# A nanobody against an HTH hxlR-type domain-containing protein

A loop proline stood out on the target, an HTH hxlR-type domain-containing protein, with nanobody side chains gathered around it. The rest of the site was mostly helical and mixed hydrophobic side chains with charged ones.

Target sequence: MFKFRGNEYPCCASLTMGIIGGKWKTVILFHLMEKTLRYSELRKEMPTVTERTLSLQLKALEEDGLIKRKVYTSKPPLKVEYSLTDFGKTLIPLIRSIVDWGDLVVEKYT

Starting nanobody sequence: QVQLVETGGGLVQPGGSLRLSCTASGFSIRIYIMTWYRQAPGKQRELVAVIGTSNSATNYTDSVRGRFTISRDNTKNMVYLQMNSLKPEDTAVYYCNVMGAESWGQGTQVTVSS

This is the structural model for those sequences.
């Protein structure tokens, strides 16, 4: 069993899904592979996600070293930007494959 | 503000064609599964067509398959529904939406009548 951030994983596939799985992490990563975005821009691009959920997803991705957070202001309201780290960029081919497979599901089922 | 606006409806004879447009503002449609629904008077809103992230990733309800084509233009932030060989049964208000969304725009009326 491989231990990572308080969880145990039997294989690399389960480890990967533990890190990027769920409804929103791959969506965030998909947006950030296009460009650096401010928190407010991510909110706008993902109108169906709550602020709490988005913040938790971003924190998890940052803690896993996939995205980096940069604060431009010292006073509220803070201007914060997110981008992929070099390690996070290694996910780009995988994210595209995930999206492509989702499109096959759309073609096969309604 | 997040908004989807449907246009292109009208009155058309049986066998005719219409092209509906859906203009999205306030968000990018790029990653979303987009849909067209329709609602005839006295009936429940029903799914007509669905499109994934590319124009090749489409599906349709049986009653419109072969006659309707859903497409998207992510650079213009638009979704389309090309409706050919229209029948009186296609008469409805047509709505564009993100798959699974709870709120609806005004839609666009399509009326097929001789």
């Amino acid at each position: 069993m491989f231990k990572f951030r308080g969880n145990e994983y039997p294989c690399c596939a389960s480890l990967t899904m533990g890190i990027i799985g769920g409804k929103w992490k791959t969506v965030i990563l998909f947006h950030l592979m296009e460009k650096t975005l401010r928190y407010s821009e991510l909110r706008k691009e993902m109108p169906t996600v709550t602020e709490r959920t988005l913040s938790l997803q971003l924190k998890a991705l940052e803690e896993d070293g996939l995205i980096k957070r940069k604060v431009y202001t010292s006073k509220p309201p803070l201007k914060v930007e997110y981008s992929l780290t070099d390690f996070g960029k290694t996910l780009i081919p995988l994210i595209r494959s995930i999206v492509d497979w989702g499109d096959l599901v759309v073609e096969k089922y309604t | 503000q997040v908004q989807l606006v449907e246009t292109g409806g009208g009155l058309v004879q049986p066998g005719g064609s219409l092209r509906l447009s859906c203009t999205a503002s306030g968000f990018s449609i790029r990653i979303y599964i987009m849909t067209w629904y329709r609602q005839a008077p006295g009936k429940q809103r029903e799914l007509v067509a669905v499109i994934g992230t590319s124009n090749s990733a489409t599906n349709y309800t049986d009653s419109v398959r072969g006659r309707f084509t859903i497409s998207r233009d992510n650079t213009k932030n638009m979704v389309y529904l090309q409706m050919n060989s229209l029948k009186p049964e296609d008469t409805a208000v047509y709505y564009c939406n993100v798959m699974g969304a709870e709120s609806w725009g005004q839609g666009t009326q399509v009326t097929v009548s001789s």

All structures and outcomes here were computed, not measured, and real binding may differ. Residues are numbered sequentially along each chain, not by an antibody scheme.

In the starting model, binder V2, F27 and Y32 lay against that proline, target P47, while binder I31 in CDR1 met target V27, F30 and H31. CDR2 covered the target's C-terminal end, where binder T53 hydrogen-bonded to target D103. Each candidate was made from the template, meaning the best design up to that point.

## CDR2, the C-terminal helix and the proline loop

Predicted binding to the target after A57N was reduced. Binder A57 in CDR2 had rested against target D103 and E107, and with asparagine the nanobody could not be placed reliably. The space beside this helix may suit only a very small or nonpolar side chain.

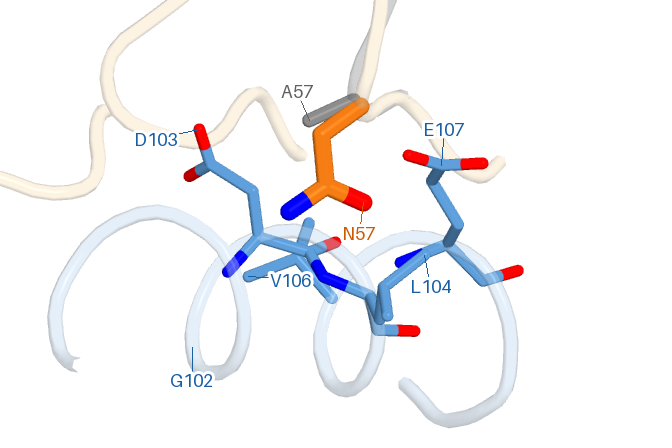
A57N laid onto the template's pose near target D103, V106 and E107, with the old side chain gray, the new one orange and target residues blue. Each close-up shows one of several predicted models, with close polar atoms joined by dashes; the text follows the consensus of the predictions, so the two can differ.

N55E with A57S was predicted to make the binder less potent at binding than the template. Binder N55 had made no lasting target contact, and the candidate had no dependable pose. A glutamate near the acidic helix may have been repelled, or serine may have suited the alanine's place poorly.

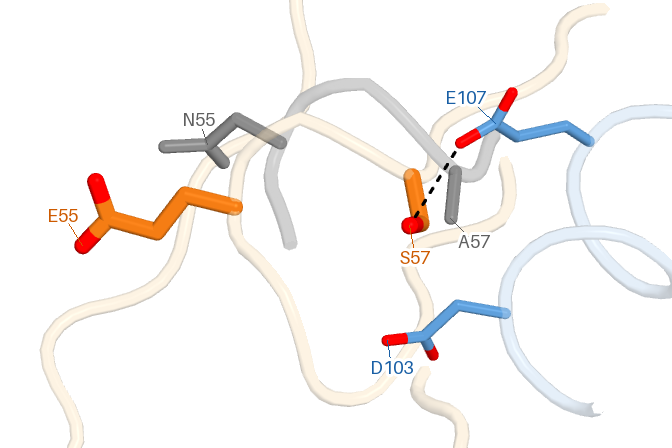
A57S and N55E beside target D103 and E107.

For Y32F with N59K, computed affinity was compromised. Binder Y32 had hydrogen-bonded to the backbone of target E45, and binder N59 to that of target E107. The new contacts could not be trusted, but phenylalanine lacks the hydroxyl for the first bond, and lysine has a different reach from asparagine. Either change could have been responsible.

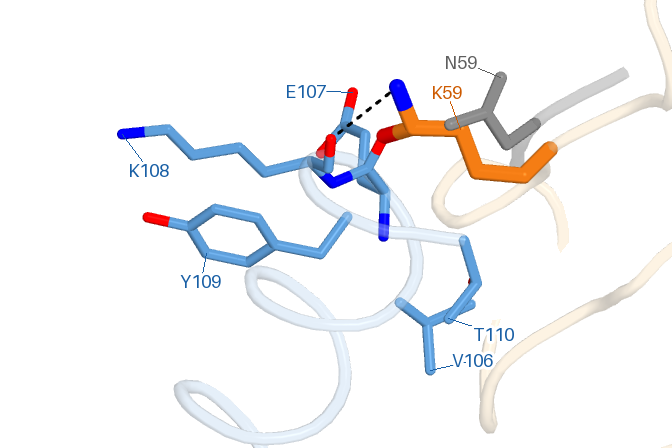
N59K beside the target stretch from V106 to T110.

For I33W, the predicted outcome was a loss of affinity. Binder I33, in CDR1, had made a hydrophobic contact with target V106. No convincing complex emerged with tryptophan, whose indole may have been too bulky to sit against the helix.

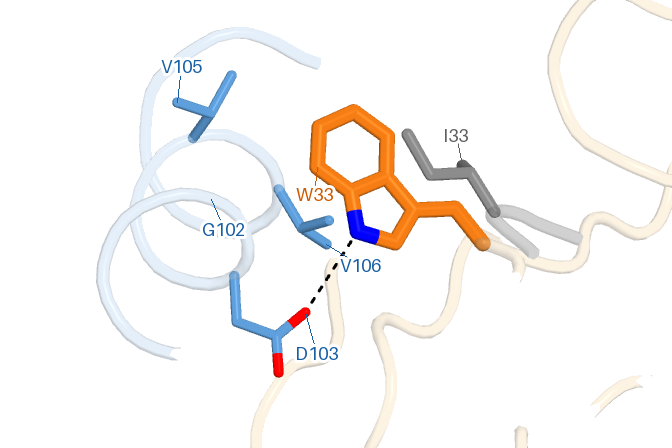
I33W near target G102, D103, V105 and V106.

Put simply, A57N with N59Y was expected to make the binder stick less tightly. Binder A57 and N59 had together covered target D103, E107 and T110, and the candidate's placement was uncertain. Since A57N had already been unfavorable alone, this said little about the tyrosine.

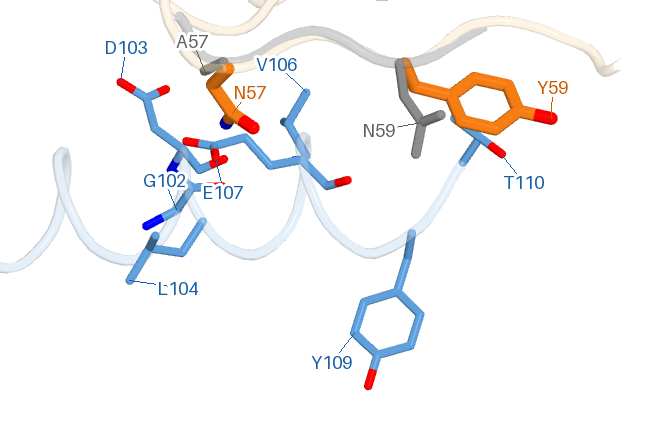
N59Y and A57N laid onto the template's pose near target D103, V106, E107 and T110.

Modelled binding after F27M with G52R was reduced. Binder F27 had lain against target P47, while binder G52 only grazed target D103 and V106. Arginine might in principle have paired with that aspartate, but no reliable pose supported this. Crowding at the glycine position and loss of the aromatic ring were both plausible causes.

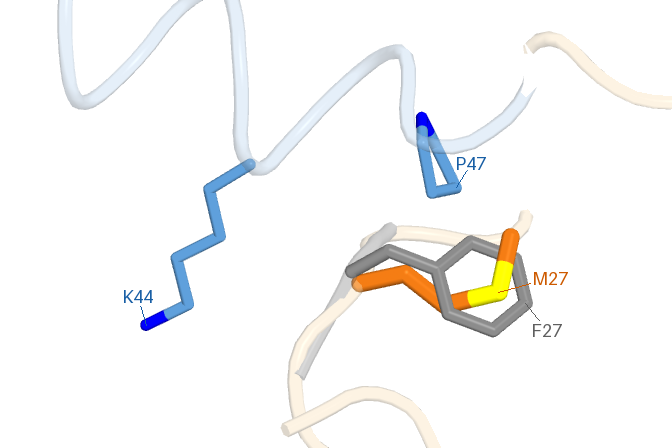
F27M laid onto the template's pose near target K44 and P47.

F27Y with G52M left the binder less potent than the template in predicted binding. This candidate kept a ring available for target P47, yet it too lacked a credible pose. That raised suspicion of a long side chain at binder position 52, without clearing the added hydroxyl at position 27.

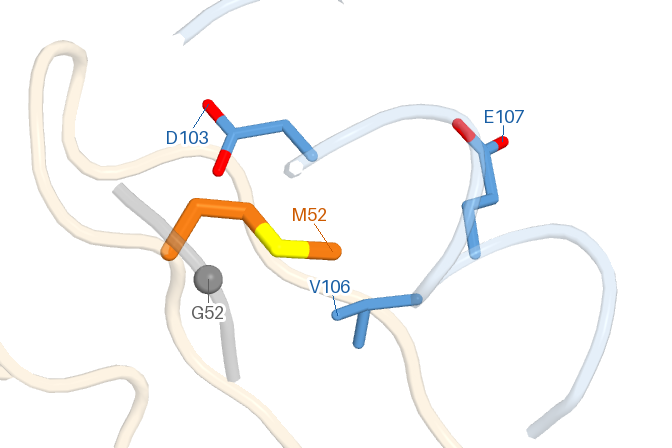
G52M near target D103, V106 and E107.

With F27W and G52L, predicted affinity was compromised, and the new contacts could not be assigned. Every replacement of binder G52 had added bulk near target D103 and V106, so a lack of room was a reasonable inference. Each had also changed binder F27, however, so neither position could be blamed alone.

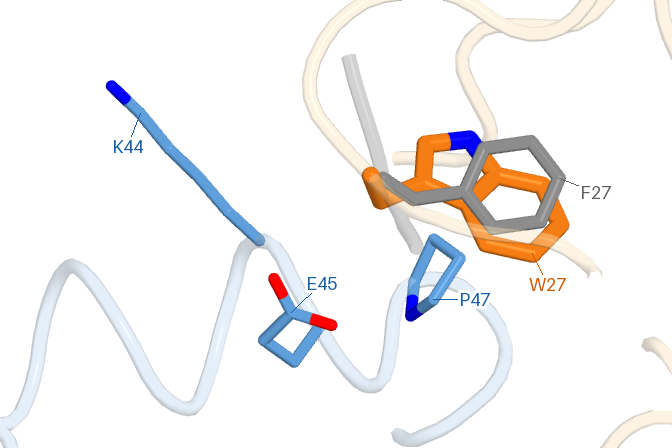
F27W near target K44, E45 and P47.

For N59W, the computed outcome was a loss of affinity. Binder N59 had combined its hydrogen bond to the target E107 backbone with a contact to target T110, whereas tryptophan gave no trustworthy arrangement. A compact amide probably fitted the end of this helix better than a large side chain. The starting design was still the template.

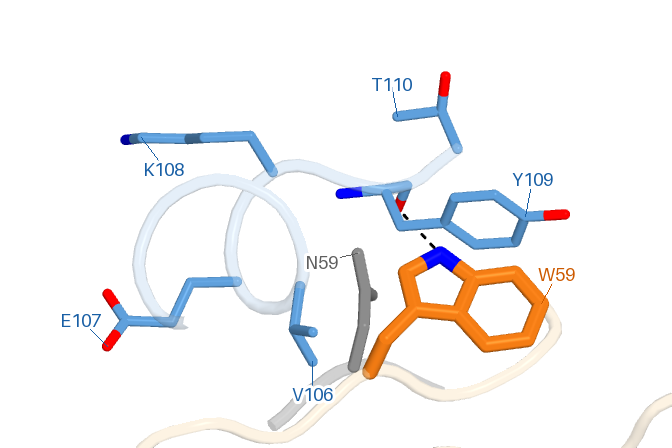
N59W beside target V106, E107, Y109 and T110.

## CDR1 and the aromatic helix face

In short, I31Y with Y32W was predicted to make the binder stick far more tightly. Binder I31 had touched target V27, F30 and H31; tyrosine kept the latter two and reached target E34. Binder W32 retained the old tyrosine's contact with target P47 and its hydrogen bond to the target E45 backbone, and added target W24, V27, H31 and M46. Binder F27 also gained a contact with target E45.

An indole offers a broad hydrophobic face along with an NH donor, which could explain how it covered more of the target while keeping the bond. Neither mutation was tried alone, so the credit belonged to the pair. This candidate became the template.

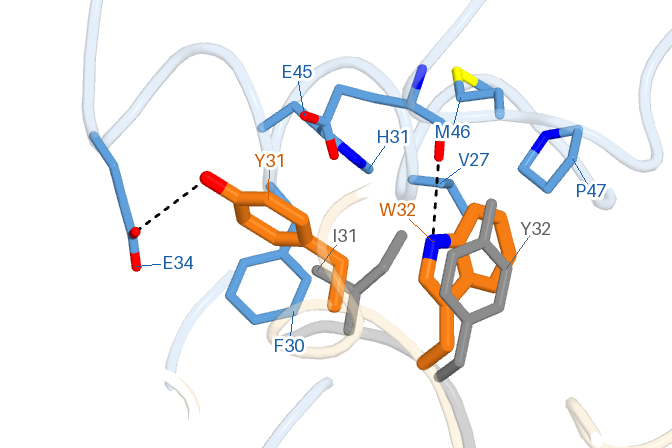
Y32W and I31Y among target V27, F30, H31, E34, E45, M46 and P47.

Computed binding after Y31R was reduced. The arginine still lay against target F30 and H31 and formed a salt bridge with target E34, but a hydrogen bond from binder S28 to target E45 was lost. The charge pair apparently did not make up for that bond and the tyrosine ring.

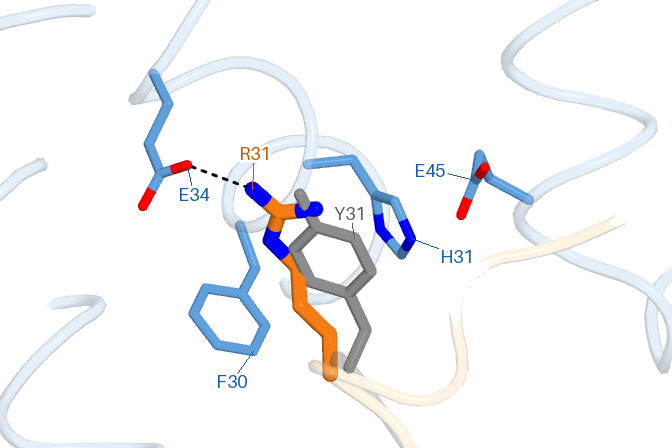
Y31R near target F30, H31, E34 and E45.

Y31W with I51G was expected to render the binder far less potent at binding than the template. Binder Y31 had fitted against target F30, H31 and E34, while binder I51 had only brushed target V106. The candidate could not be positioned with confidence. Tryptophan may have been too large, or glycine may have removed internal support for CDR2.

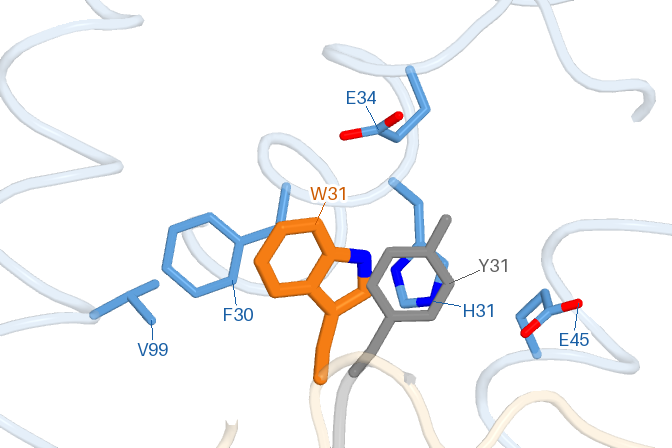
Y31W with target F30, H31, E34, E45 and V99.

For F27E with Y31H, modelled affinity was severely compromised, and no dependable pose remained. Binder F27 had leaned on target E45 and P47, so glutamate would have traded a nonpolar contact for a like charge beside E45. Histidine would also have offered target F30 a smaller, more polar ring. The two effects were not separated.

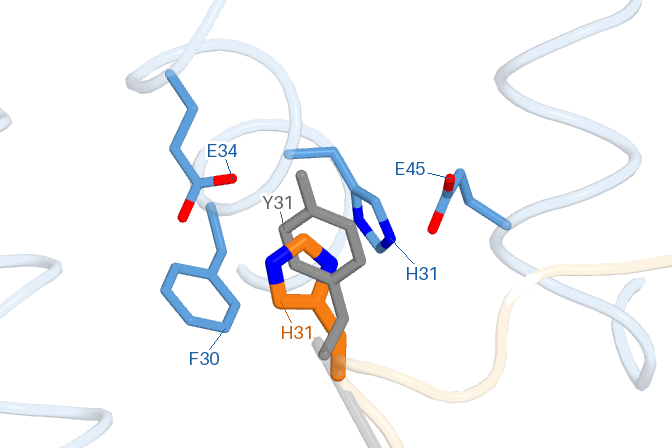
Binder Y31H near target F30, H31, E34 and E45.

## CDR1 and the edges of the interface

For R30I with V50I, the predicted outcome was a loss of affinity. Binder R30 had formed a salt bridge with target E34, whereas isoleucine there made no persistent contact. Binder position 50 touched target V106 with either side chain. The missing salt bridge was therefore the likelier cause, although it was not tested alone.

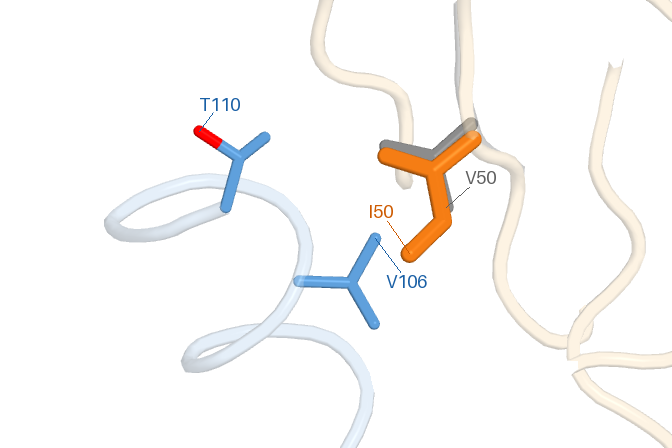
V50I near target V106 and T110.

Put simply, G26D made the binder stick more tightly in the prediction. Binder G26 had only skimmed target K44, and aspartate made similarly faint contact with target K44 and E45. Attraction to the lysine or a less flexible CDR1 might have helped, but no salt bridge was seen. G26D was carried into the template.

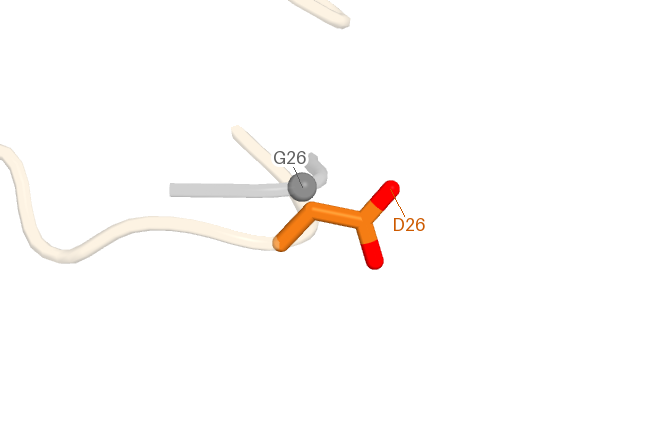
G26D, with no target residue close enough to be drawn.

Predicted binding after I29L was improved. Neither side chain at binder position 29 held a steady contact with the target. Elsewhere, binder W32 lost its packing against target P47, as did binder V98 against target T48. The contacts did not explain the gain, though a change in how CDR1 packed internally was possible. I29L joined the template.

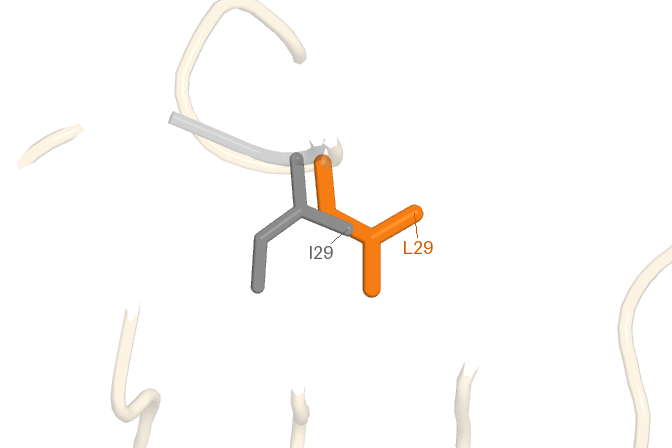
I29L, with no target residue near enough to appear.

Y31D with S56R was predicted to leave the binder far less potent at binding than the template. Binder S56 had been only marginally in touch with target E107, and without a reliable pose the arginine's role was unknown. Aspartate removed the binder ring that had met target F30 and H31 and would have put a negative charge near target E34, a plausible source of the loss.

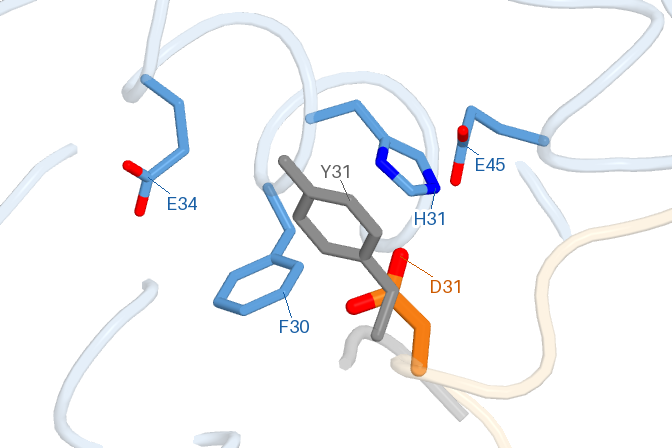
Y31D near target F30, H31, E34 and E45.

With F27R and Y31W, computed affinity was severely compromised. The template's rings had covered target E45 and P47 on one side and target F30, H31 and E34 on the other, and their replacements gave no credible complex. Both candidates carrying Y31W had fared far worse, hinting at a size limit, but each also carried another mutation.

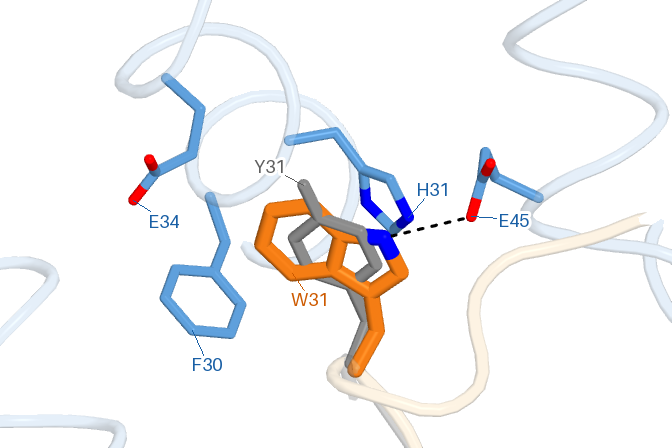
Y31W near target F30, H31, E34 and E45.

For R30K with V98L, the predicted outcome was a gain of affinity. Lysine preserved the salt bridge from binder position 30 to target E34. In CDR3, binder V98 had lightly touched target T48, and the longer leucine brushed target P47 as well. These small differences did not reveal which mutation mattered, and both were kept.

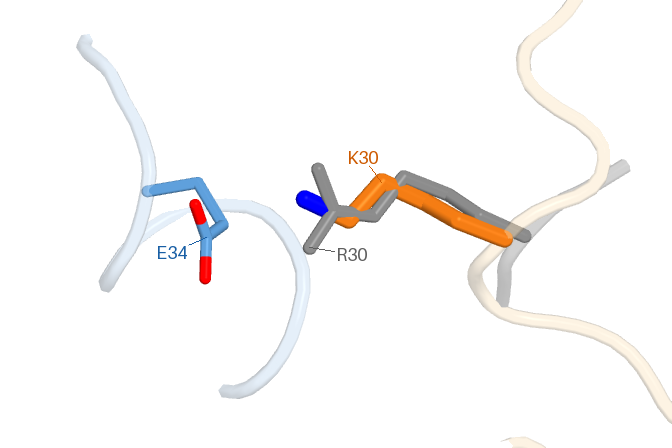
R30K beside target E34.

## The whole interface

That last candidate was the best design overall. It carried G26D, I29L, R30K, I31Y, Y32W and V98L, had a confidently modelled interface, and was predicted to bind far better than the start.

Final nanobody sequence: QVQLVETGGGLVQPGGSLRLSCTASDFSLKYWIMTWYRQAPGKQRELVAVIGTSNSATNYTDSVRGRFTISRDNTKNMVYLQMNSLKPEDTAVYYCNLMGAESWGQGTQVTVSS

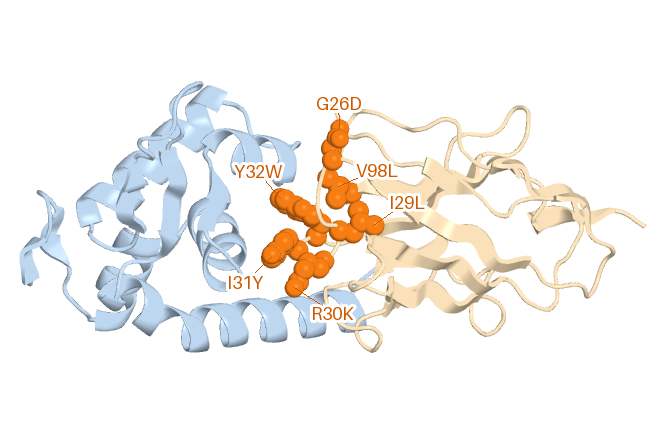
The final complex, with the target pale blue, the binder pale orange and side chains that differ from the start shown as orange spheres.

Above all, the predictions favored an aromatic pair in CDR1: tyrosine at binder position 31 against target F30, H31 and E34, and tryptophan at position 32 against target W24, V27, H31 and M46, with a hydrogen bond to the target E45 backbone. Around them, the favored binder kept F27 on target P47, S28 hydrogen-bonded to target E45, and a positive charge at position 30 for target E34. Aspartate at binder position 26 and leucine at 29 each helped despite little or no direct contact, while leucine at 98 was favored only as tested, together with K30.

Along the target's C-terminal end, the predictions favored the compact residues already present. Binder I33 and V50 supplied aliphatic contacts to target V106, binder T53 and S54 hydrogen-bonded to target D103 with binder A57 packed alongside, and the amide of binder N59 bonded to the target backbone.

The predictions disfavored tryptophan at binder position 33 or 59, asparagine at 57 and arginine at 31. With less certainty, because the mutations came in pairs, they also argued against bulk at binder position 52, glycine at 51, removing the charge at 30, and the other replacements tried for F27 and Y31.